Shaping a minibinder for a DUF4251 protein

A phenylalanine projects from a helix of the target, the DUF4251 domain-containing protein from Saprospiraceae bacterium, beside a sheet bearing both greasy and charged side chains. A three-helix minibinder of 68 residues lies across this site and reaches the neighbouring loops.

Target sequence: MRGIRYLSALWIVLVLTGCSQTSSSGDTGDVPVDLPALLNTIYRGNKSRTVTKTLHYSGQSPETQTIDSADFHQDLKFLESFALNDRSFADQFQQTGTHPARYQAKSKKPYVRSVTIWPGGTEIPDSVHITYAMHQITGTRHMELILKPAGSFRLRVREDNRIQKNLDFEVKEVWTP

Starting binder: DEQPIPFSYNHLLARAPPDKSAAERLWERVVGIRQLIKESDDEDEREQLRAELRSVMRQYREAVAEEQ

Modelled complex:
């Protein structure tokens, strides 16, 4: 069992070096995905495509329509609500996985709760999954984004609210079936 | 600094014009928060509601300016 003896020694060394390396980038750390830049890349590469949008309120039938490039662009701009802050990301998030890359918020301060990234063969990921939760005295907002840059996104929004109607809806947009 | 609550899902939800503008929805929220402050008997709750009210009022003014 060659691995047991080597794993024990390597494990101790890897733990020490891994911890110190990850903490050294806390103040100016890079984000694992530049979401505004990625969304702009998606728009510019696909703005001439037919985009199908499906809106589904919980308890109702889904409704599908074709949208123009201006509407596609504005819907993508809304997804910037999931953007990560590069100045604070390393302080606020801990990596919890590598294949796929997974990051979890360390506290309730950031509204983004988790980020999961499936790498592609390029700088553009195959998929990005982001969860979002905001808790305020007037209510809560939960959102989940599944973004596949090559062809689609799916957004679920659930809002419980003391003042306005509760919301539970899903938007799916497809530019490459 | 805390991220603001998006003031509207209107574009995401529109396959036709929404029944309320972004400013109208924000004003409903202002009125609702004021009512919650009036009804609350918890000073900590009232302070949190006042902080939220300031944020929503700012968003409302921005939404009105964009519509004009």
């Amino acid at each position: 069992m060659r691995g047991i003896r080597y794993l024990s020694a390597l494990w101790i060394v890897l733990v020490l070096t891994g911890c110190s390396q990850t903490s050294s980038s806390g103040d100016t750390g890079d984000v694992p995905v530049d979401l505004p830049a990625l969304l702009n890349t998606i728009y510019r590469g696909n703005k001439s495509r037919t985009v199908t949008k499906t809106l589904h309120y919980s308890g109702q039938s889904p409704e599908t329509q074709t949208i123009d490039s201006a509407d596609f662009h504005q819907d993508l701009k809304f997804l910037e609500s999931f953007a990560l802050n590069d100045r604070s990301f390393a302080d606020q998030f801990q990596q919890t996985g590598t294949h796929p890359a997974r990051y979890q918020a360390k506290s309730k301060k950031p509204y983004v709760r988790s980020v999961t990234i499936w790498p592609g063969g390029t700088e553009i990921p195959d998929s990005v999954h982001i969860t979002y939760a905001m808790h305020q005295i007037t209510g809560t907002r939960h959102m989940e984004l599944i973004l596949k840059p090559a062809g689609s996104f799916r957004l679920r929004v659930r809002e419980d609210n003391r003042i306005q109607k509760n919301l539970d809806f899903e938007v799916k947009e497809v530019w490459t079936p | 600094d805390e991220q603001p609550i998006p003031f509207s899902y209107n574009h995401l939800l529109a396959r036709a014009p929404p029944d309320k503008s972004a400013a109208e929805r924000l004003w409903e929220r202002v009125v609702g928060i004021r009512q919650l402050i009036k009804e609350s008997d918890d000073e900590d709750e009232r302070e949190q509601l006042r902080a939220e009210l300031r944020s929503v009022m700012r968003q409302y003014r921005e939404a009105v300016a964009e519509e004009q």

All structures and outcomes here are computed, with predicted complexes judged at their interface, and nothing is measured. Each design is compared with the reference, the best binder so far, which begins as the starting sequence. Swaps always refer to the binder.

Design 1. What does L12F+P17V+P18L do to the predicted strength of the complex? Result: Strengthens it greatly. All three swaps lie in helix 1, and the pose shifts. L12 touches target D75, F78 and L155; F12 keeps the latter two and reaches target F169 and V171. Neither proline has a steady contact, whereas V17 rests against target Y57 and F169 and makes a backbone hydrogen bond to Y57. L18 only grazes the target. Fuller coverage of this greasy surface probably helps, as may the backbone NH groups that proline lacks, but the credit cannot be divided. This becomes the reference.

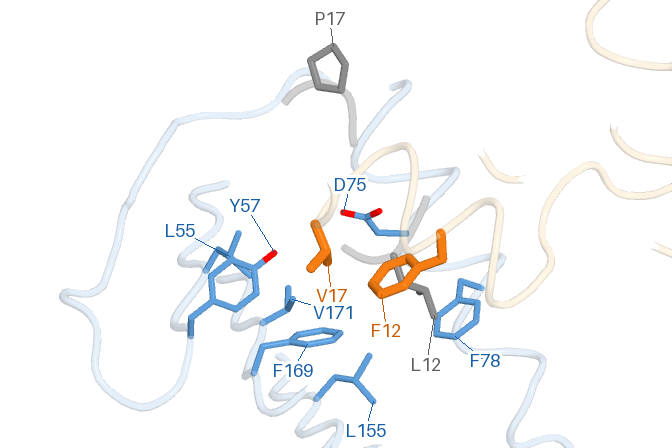
L12F and P17V near target Y57, F78, L155 and F169, with the old binder laid onto the new pose, old side chains gray, new ones orange and target residues blue. Here and below, any dashes link polar atoms that lie close in one sampled model; some don't hold up in repeat predictions, and the text doesn't count them.

Design 2. Is complex formation predicted to be favoured or disfavoured by P6N+R25Y? Result: Favoured. In helix 1, P6 has no steady contact in the reference, while N6 touches target M134 and hydrogen-bonds to target R141, a natural donor for its amide oxygen. In helix 2, Y25 gives up the salt bridge from R25 to target E159 but still lies against target Q164 and hydrogen-bonds to it. Either swap could be responsible, and both pass into the new reference.

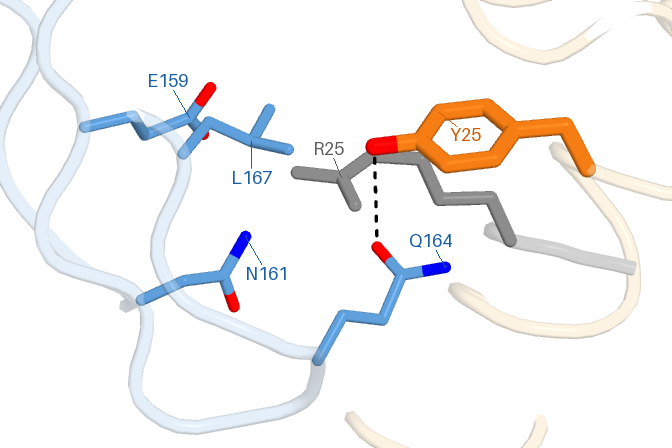
R25Y with target E159, N161, Q164 and L167.

Design 3. If E45R+E52I is introduced, what happens to predicted binding? Result: It stays about the same. In helix 3, E45 touches target I137 and forms a salt bridge with target R162; R45 instead puts like charges together. I52 still touches target T138 but cannot keep the hydrogen bond of E52. These polar links seem to matter little, perhaps because water competes for them. The reference stands.

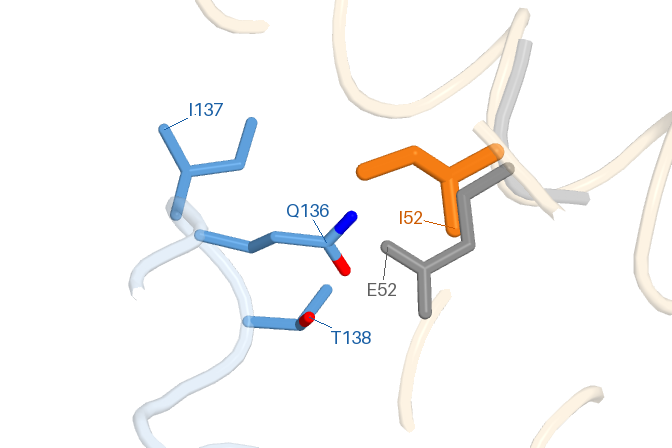
E52I with target Q136, I137 and T138.

Design 4. Would Y9F+F12Y+E52R be a gain or a loss for predicted binding? Result: A large loss. In helix 1, F9 keeps the contacts of Y9 with target F78, R141, M143 and V157, but has no hydroxyl to bond with target E159. Y12 gains a hydroxyl and loses contact with target L155. In helix 3, R52 moves the hydrogen bond from target T138 to Q136. Plausibly a hydroxyl is removed where it has a partner and added where the surface is greasy, though no swap is isolated. The reference is unchanged.

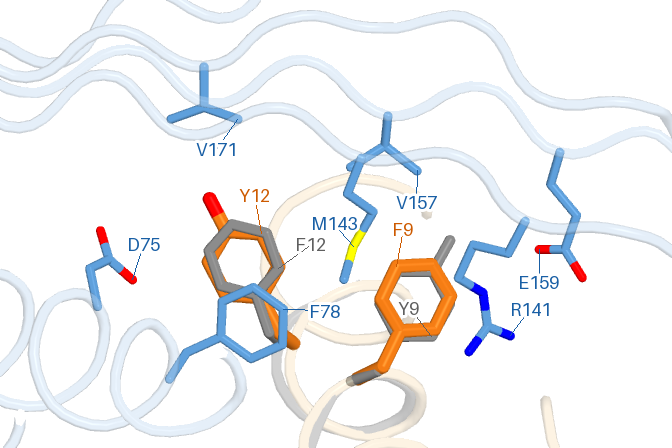
Y9F and F12Y with target D75, F78, R141, V157 and E159.

Design 5. What does N6S+S8D do to the predicted strength of the complex? Result: Weakens it. The shorter S6 loses the hold of N6 on target M134 and R141. Nearby in helix 1, D8 still touches target F78 but lacks the hydrogen bond from S8 to target S81. Losing these closely fitted polar links probably explains the decline. Neither swap is kept.

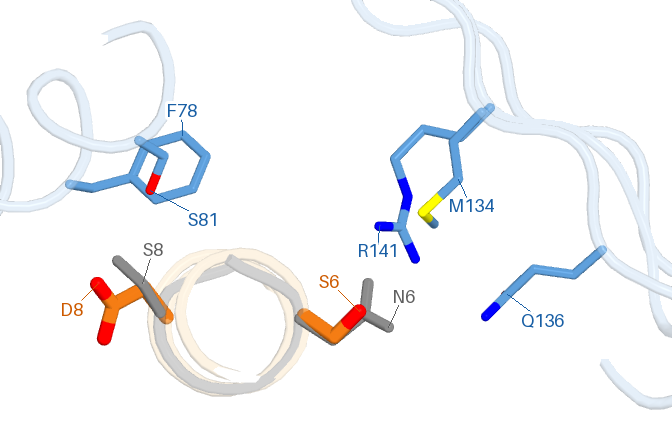
N6S and S8D with target F78, S81, M134 and R141.

Design 6. Is complex formation predicted to be favoured or disfavoured by I5A+E28S+I33T? Result: Favoured. In helix 1, A5 touches target M134, where I5 touches target S81 and Y132. In helix 2, S28 preserves the hydrogen bond of E28 to target Q164, while T33 only brushes target I163, against which I33 rests. Binder Y9 gains packing against target E159, and binder E52 lets go of target T138. Smaller side chains may let the binder settle better, but the contacts offer no clear explanation. This is the new reference.

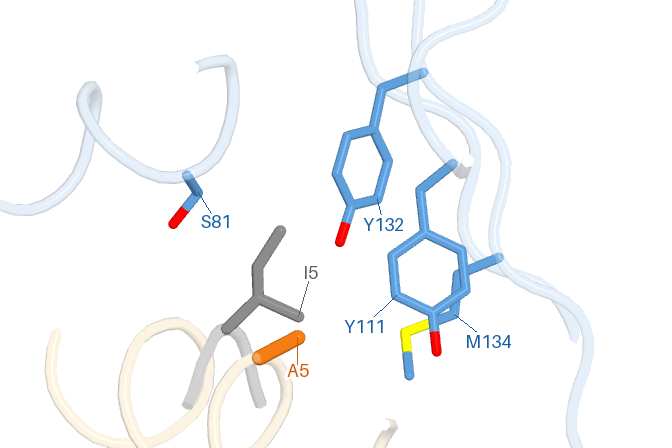
I5A with target S81, Y111, Y132 and M134.

Design 7. If D1N+L18N is introduced, what happens to predicted binding? Result: It decreases sharply. The terminal residue skims target Y111 before and after. In helix 1, L18 grazes target Y57, and N18 has no steady contact. Such faint contacts hardly explain the drop. However, binder A16 loses its backbone hydrogen bond to target K53 and binder V17 leaves target L55, so asparagine, a poorer helix former than leucine, may unsettle this stretch. The reference stays.

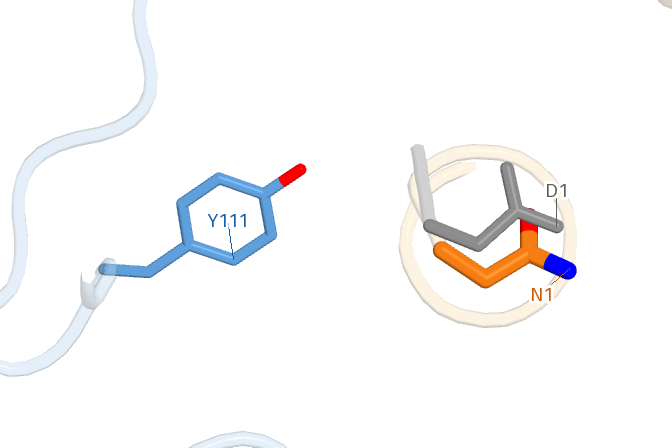
D1N with target Y111.

Design 8. Would A5W+R29Y+Q48W be a gain or a loss for predicted binding? Result: A loss. W5 gives up the contact of A5 with target M134 and merely brushes target R141. In helix 2, Y29 replaces the glancing contacts of R29 with a hydrogen bond to target N161 and packing against I163 and Q164. In helix 3, W48 spreads from target I137 to T138, while binder L49 loses I137. The large rings may displace existing contacts as they make their own. None is carried forward.

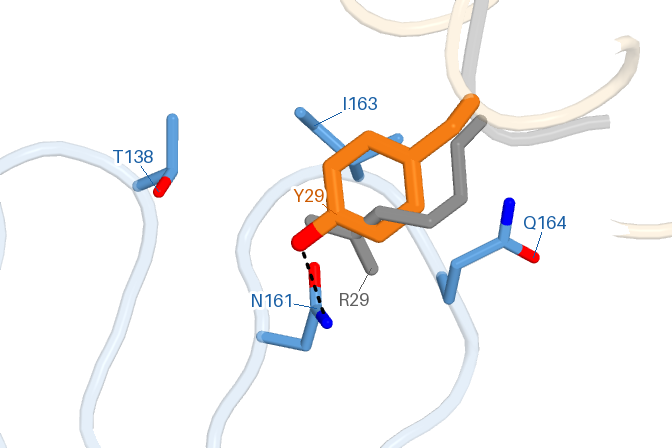
R29Y with target T138, N161, I163 and Q164.

Design 9. What does F12Y+A16D do to the predicted strength of the complex? Result: Weakens it greatly. Y12 again loses target L155. One turn along helix 1, D16 lacks the backbone hydrogen bond from A16 to target K53 and only grazes target Q65. The pose shifts, and binder Y9 loses its packing against target R141, M143 and V157. A second large setback with Y12 suggests that its hydroxyl fits poorly, although D16 may share the blame. The reference holds.

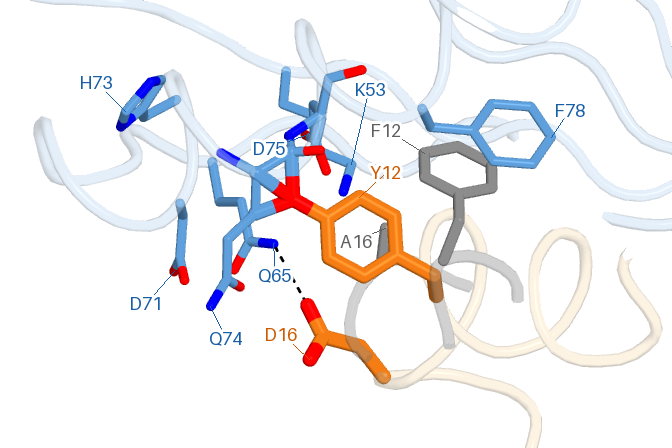
F12Y and A16D with target K53, Q65, D75 and F78.

Design 10. Is complex formation predicted to be favoured or disfavoured by V17A+R29M? Result: Strongly disfavoured. A17 keeps the backbone hydrogen bond to target Y57 and touches Y57 and F169, but falls short of target L55, which V17 reaches. M29 lies against target I163 and Q164, which R29 only skims. The pose shifts, and binder R15 and A16 lose hydrogen bonds to target Q74 and K53, respectively. Alanine may underfill the greasy patch, though M29 could contribute. Both swaps are dropped.

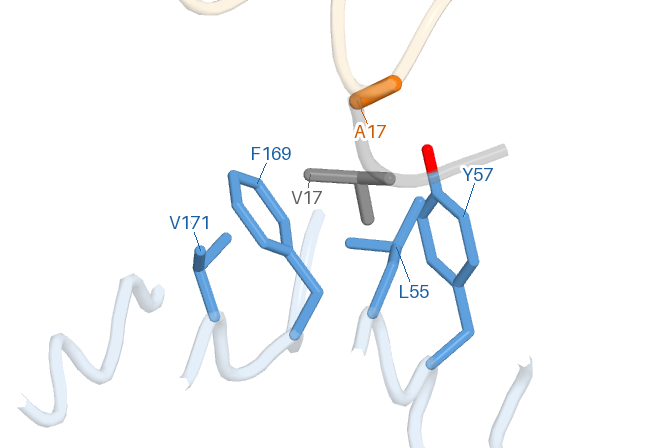
V17A with target L55, Y57, F169 and V171.

Design 11. If Y9R+Y25I is introduced, what happens to predicted binding? Result: It decreases sharply. No reliable placement of the binder emerges, so its new contacts are unknown. In the reference, Y9 lies among target F78, R141, M143 and V157 and bonds to E159, while Y25 bonds to target Q164. Arginine would bring positive charge near R141 and greasy side chains, and isoleucine has no side-chain hydrogen bond to offer, but these explanations are tentative. The reference is retained.

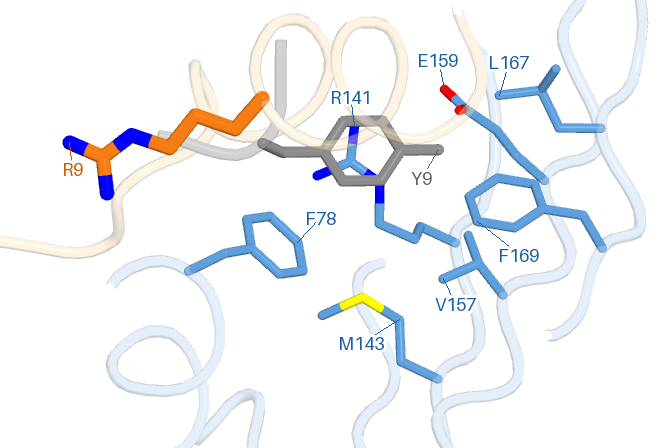
Y9R with target F78, R141, M143, V157 and E159.

Design 12. Would F7Y+E66D be a gain or a loss for predicted binding? Result: A gain. Neither position 7 in helix 1 nor position 66 in helix 3 steadily touches the target, before or after. Binder E2 gains a backbone hydrogen bond to target Y111, so the effect may be indirect; the swapped residues' contacts do not explain it. This becomes the reference.

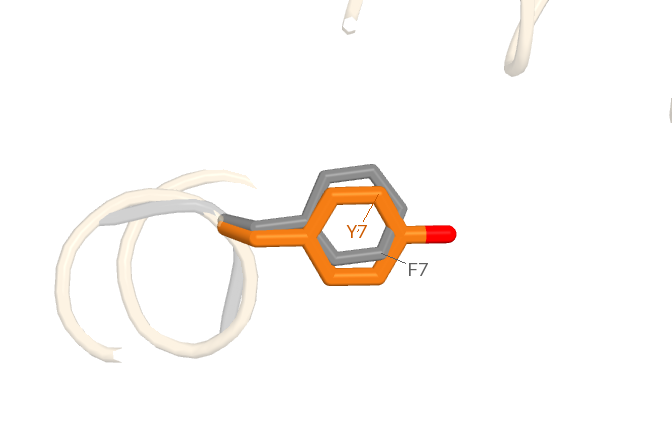
F7Y, with no target residue close enough to be drawn.

Design 13. What does L13E+E45M do to the predicted strength of the complex? Result: Weakens it greatly. In helix 1, L13 nestles against target L167 and F169. The binder now takes a different pose, in which E13 leaves F169, hydrogen-bonds to target Y57 and forms a salt bridge with target K165. M45 loses the salt bridge to target R162 and only brushes I137. Since design 3 tolerates losing that bridge, a charge on the greasy face at position 13 is the likelier cause. The reference stands.

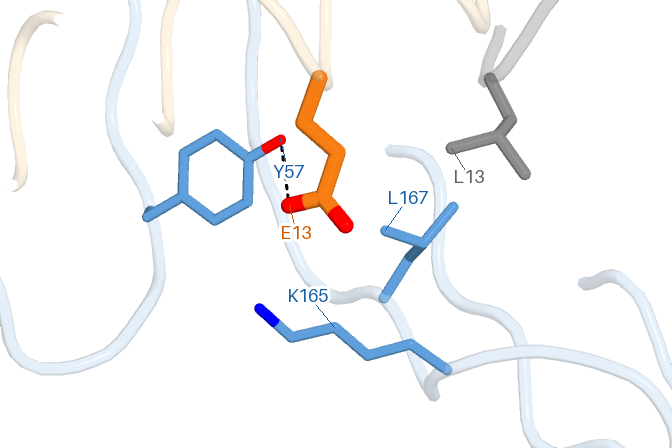
L13E with target Y57, K165 and L167, the old binder laid onto the new pose.

Design 14. Is complex formation predicted to be favoured or disfavoured by Y25K+L36I? Result: Strongly disfavoured. In helix 2, K25 keeps a hydrogen bond to target Q164 but loses the packing of the tyrosine ring. I36 touches target R162 and I163 just as L36 does. Farther away, binder E2 and S8 lose hydrogen bonds to target Y111 and S81, respectively. The missing ring or the branched shape of isoleucine may alter the seating, but the local contacts explain little of so large a change. Neither swap is kept.

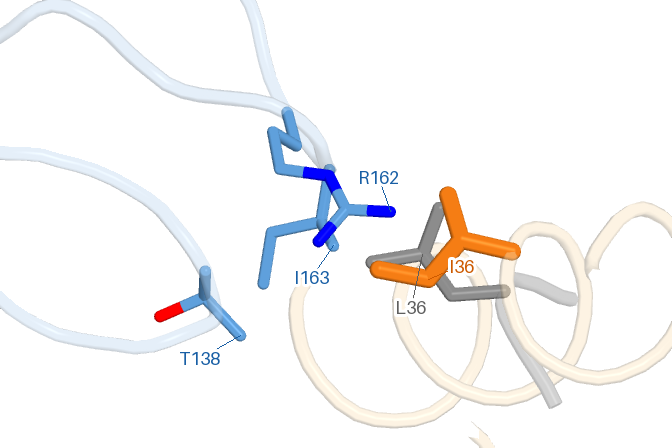
L36I with target T138, R162 and I163.

Design 15. If A5F+V17F is introduced, what happens to predicted binding? Result: It decreases sharply. F5 trades target M134 for S81, Y111 and Y132. F17 touches target L55, Y57 and F169, as V17 does, but loses the backbone hydrogen bond to Y57. Binder E2 and S8 again lose their hydrogen bonds. Bulky rings at both ends of helix 1 may keep it from seating closely. The reference is unchanged.

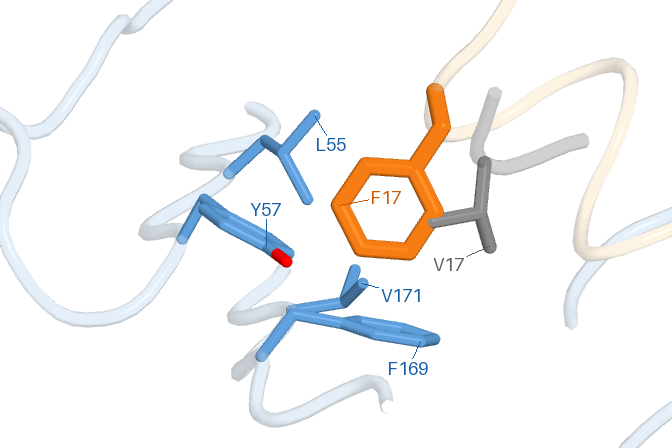
V17F with target L55, Y57, F169 and V171.

The best binder overall is design 12, which carries the swaps of designs 1, 2, 6 and 12. Its interface is confidently modelled, and it is predicted to bind far better than the starting binder.

Final binder: DEQPANYSYNHFLARAVLDKSAAEYLWSRVVGTRQLIKESDDEDEREQLRAELRSVMRQYREAVADEQ

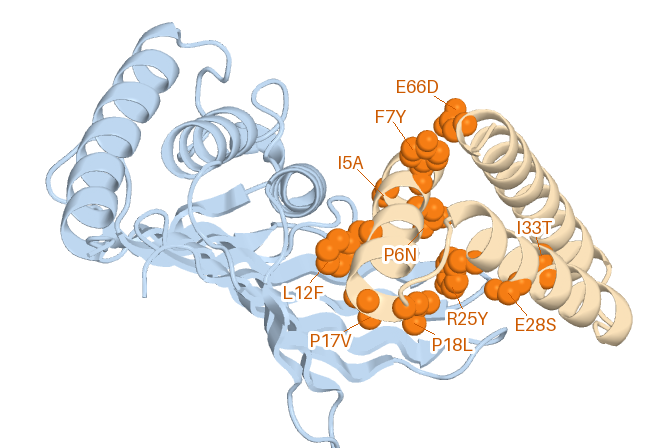
The whole final complex, with the target pale blue, the binder pale orange and side chains that differ from the start as orange spheres.

What does this target want? Because swaps come in groups, preferences at single positions are inferences. The predictions favour a binder anchored by helix 1: Y9 with its ring against target F78 and its hydroxyl on E159, F12 against target F78 and L155, a greasy L13 against target L167 and F169, and a medium-sized V17 against target L55, Y57 and F169. Around this core they favour a small A5, hydrogen bonds from N6 and S8 to target R141 and S81, and retaining A16 and L18. Binder R15 adds salt bridges to target D71 and D75, though no swap tests it.

On helix 2, the predictions favour Y25 against target Q164 and L36 against target R162 and I163, while the polar links of positions 45 and 52 on helix 3 look more forgiving. They argue against a hydroxyl at position 12, charges at 9, 13 or 16, large rings at 5, and a side chain much smaller or larger than valine at 17.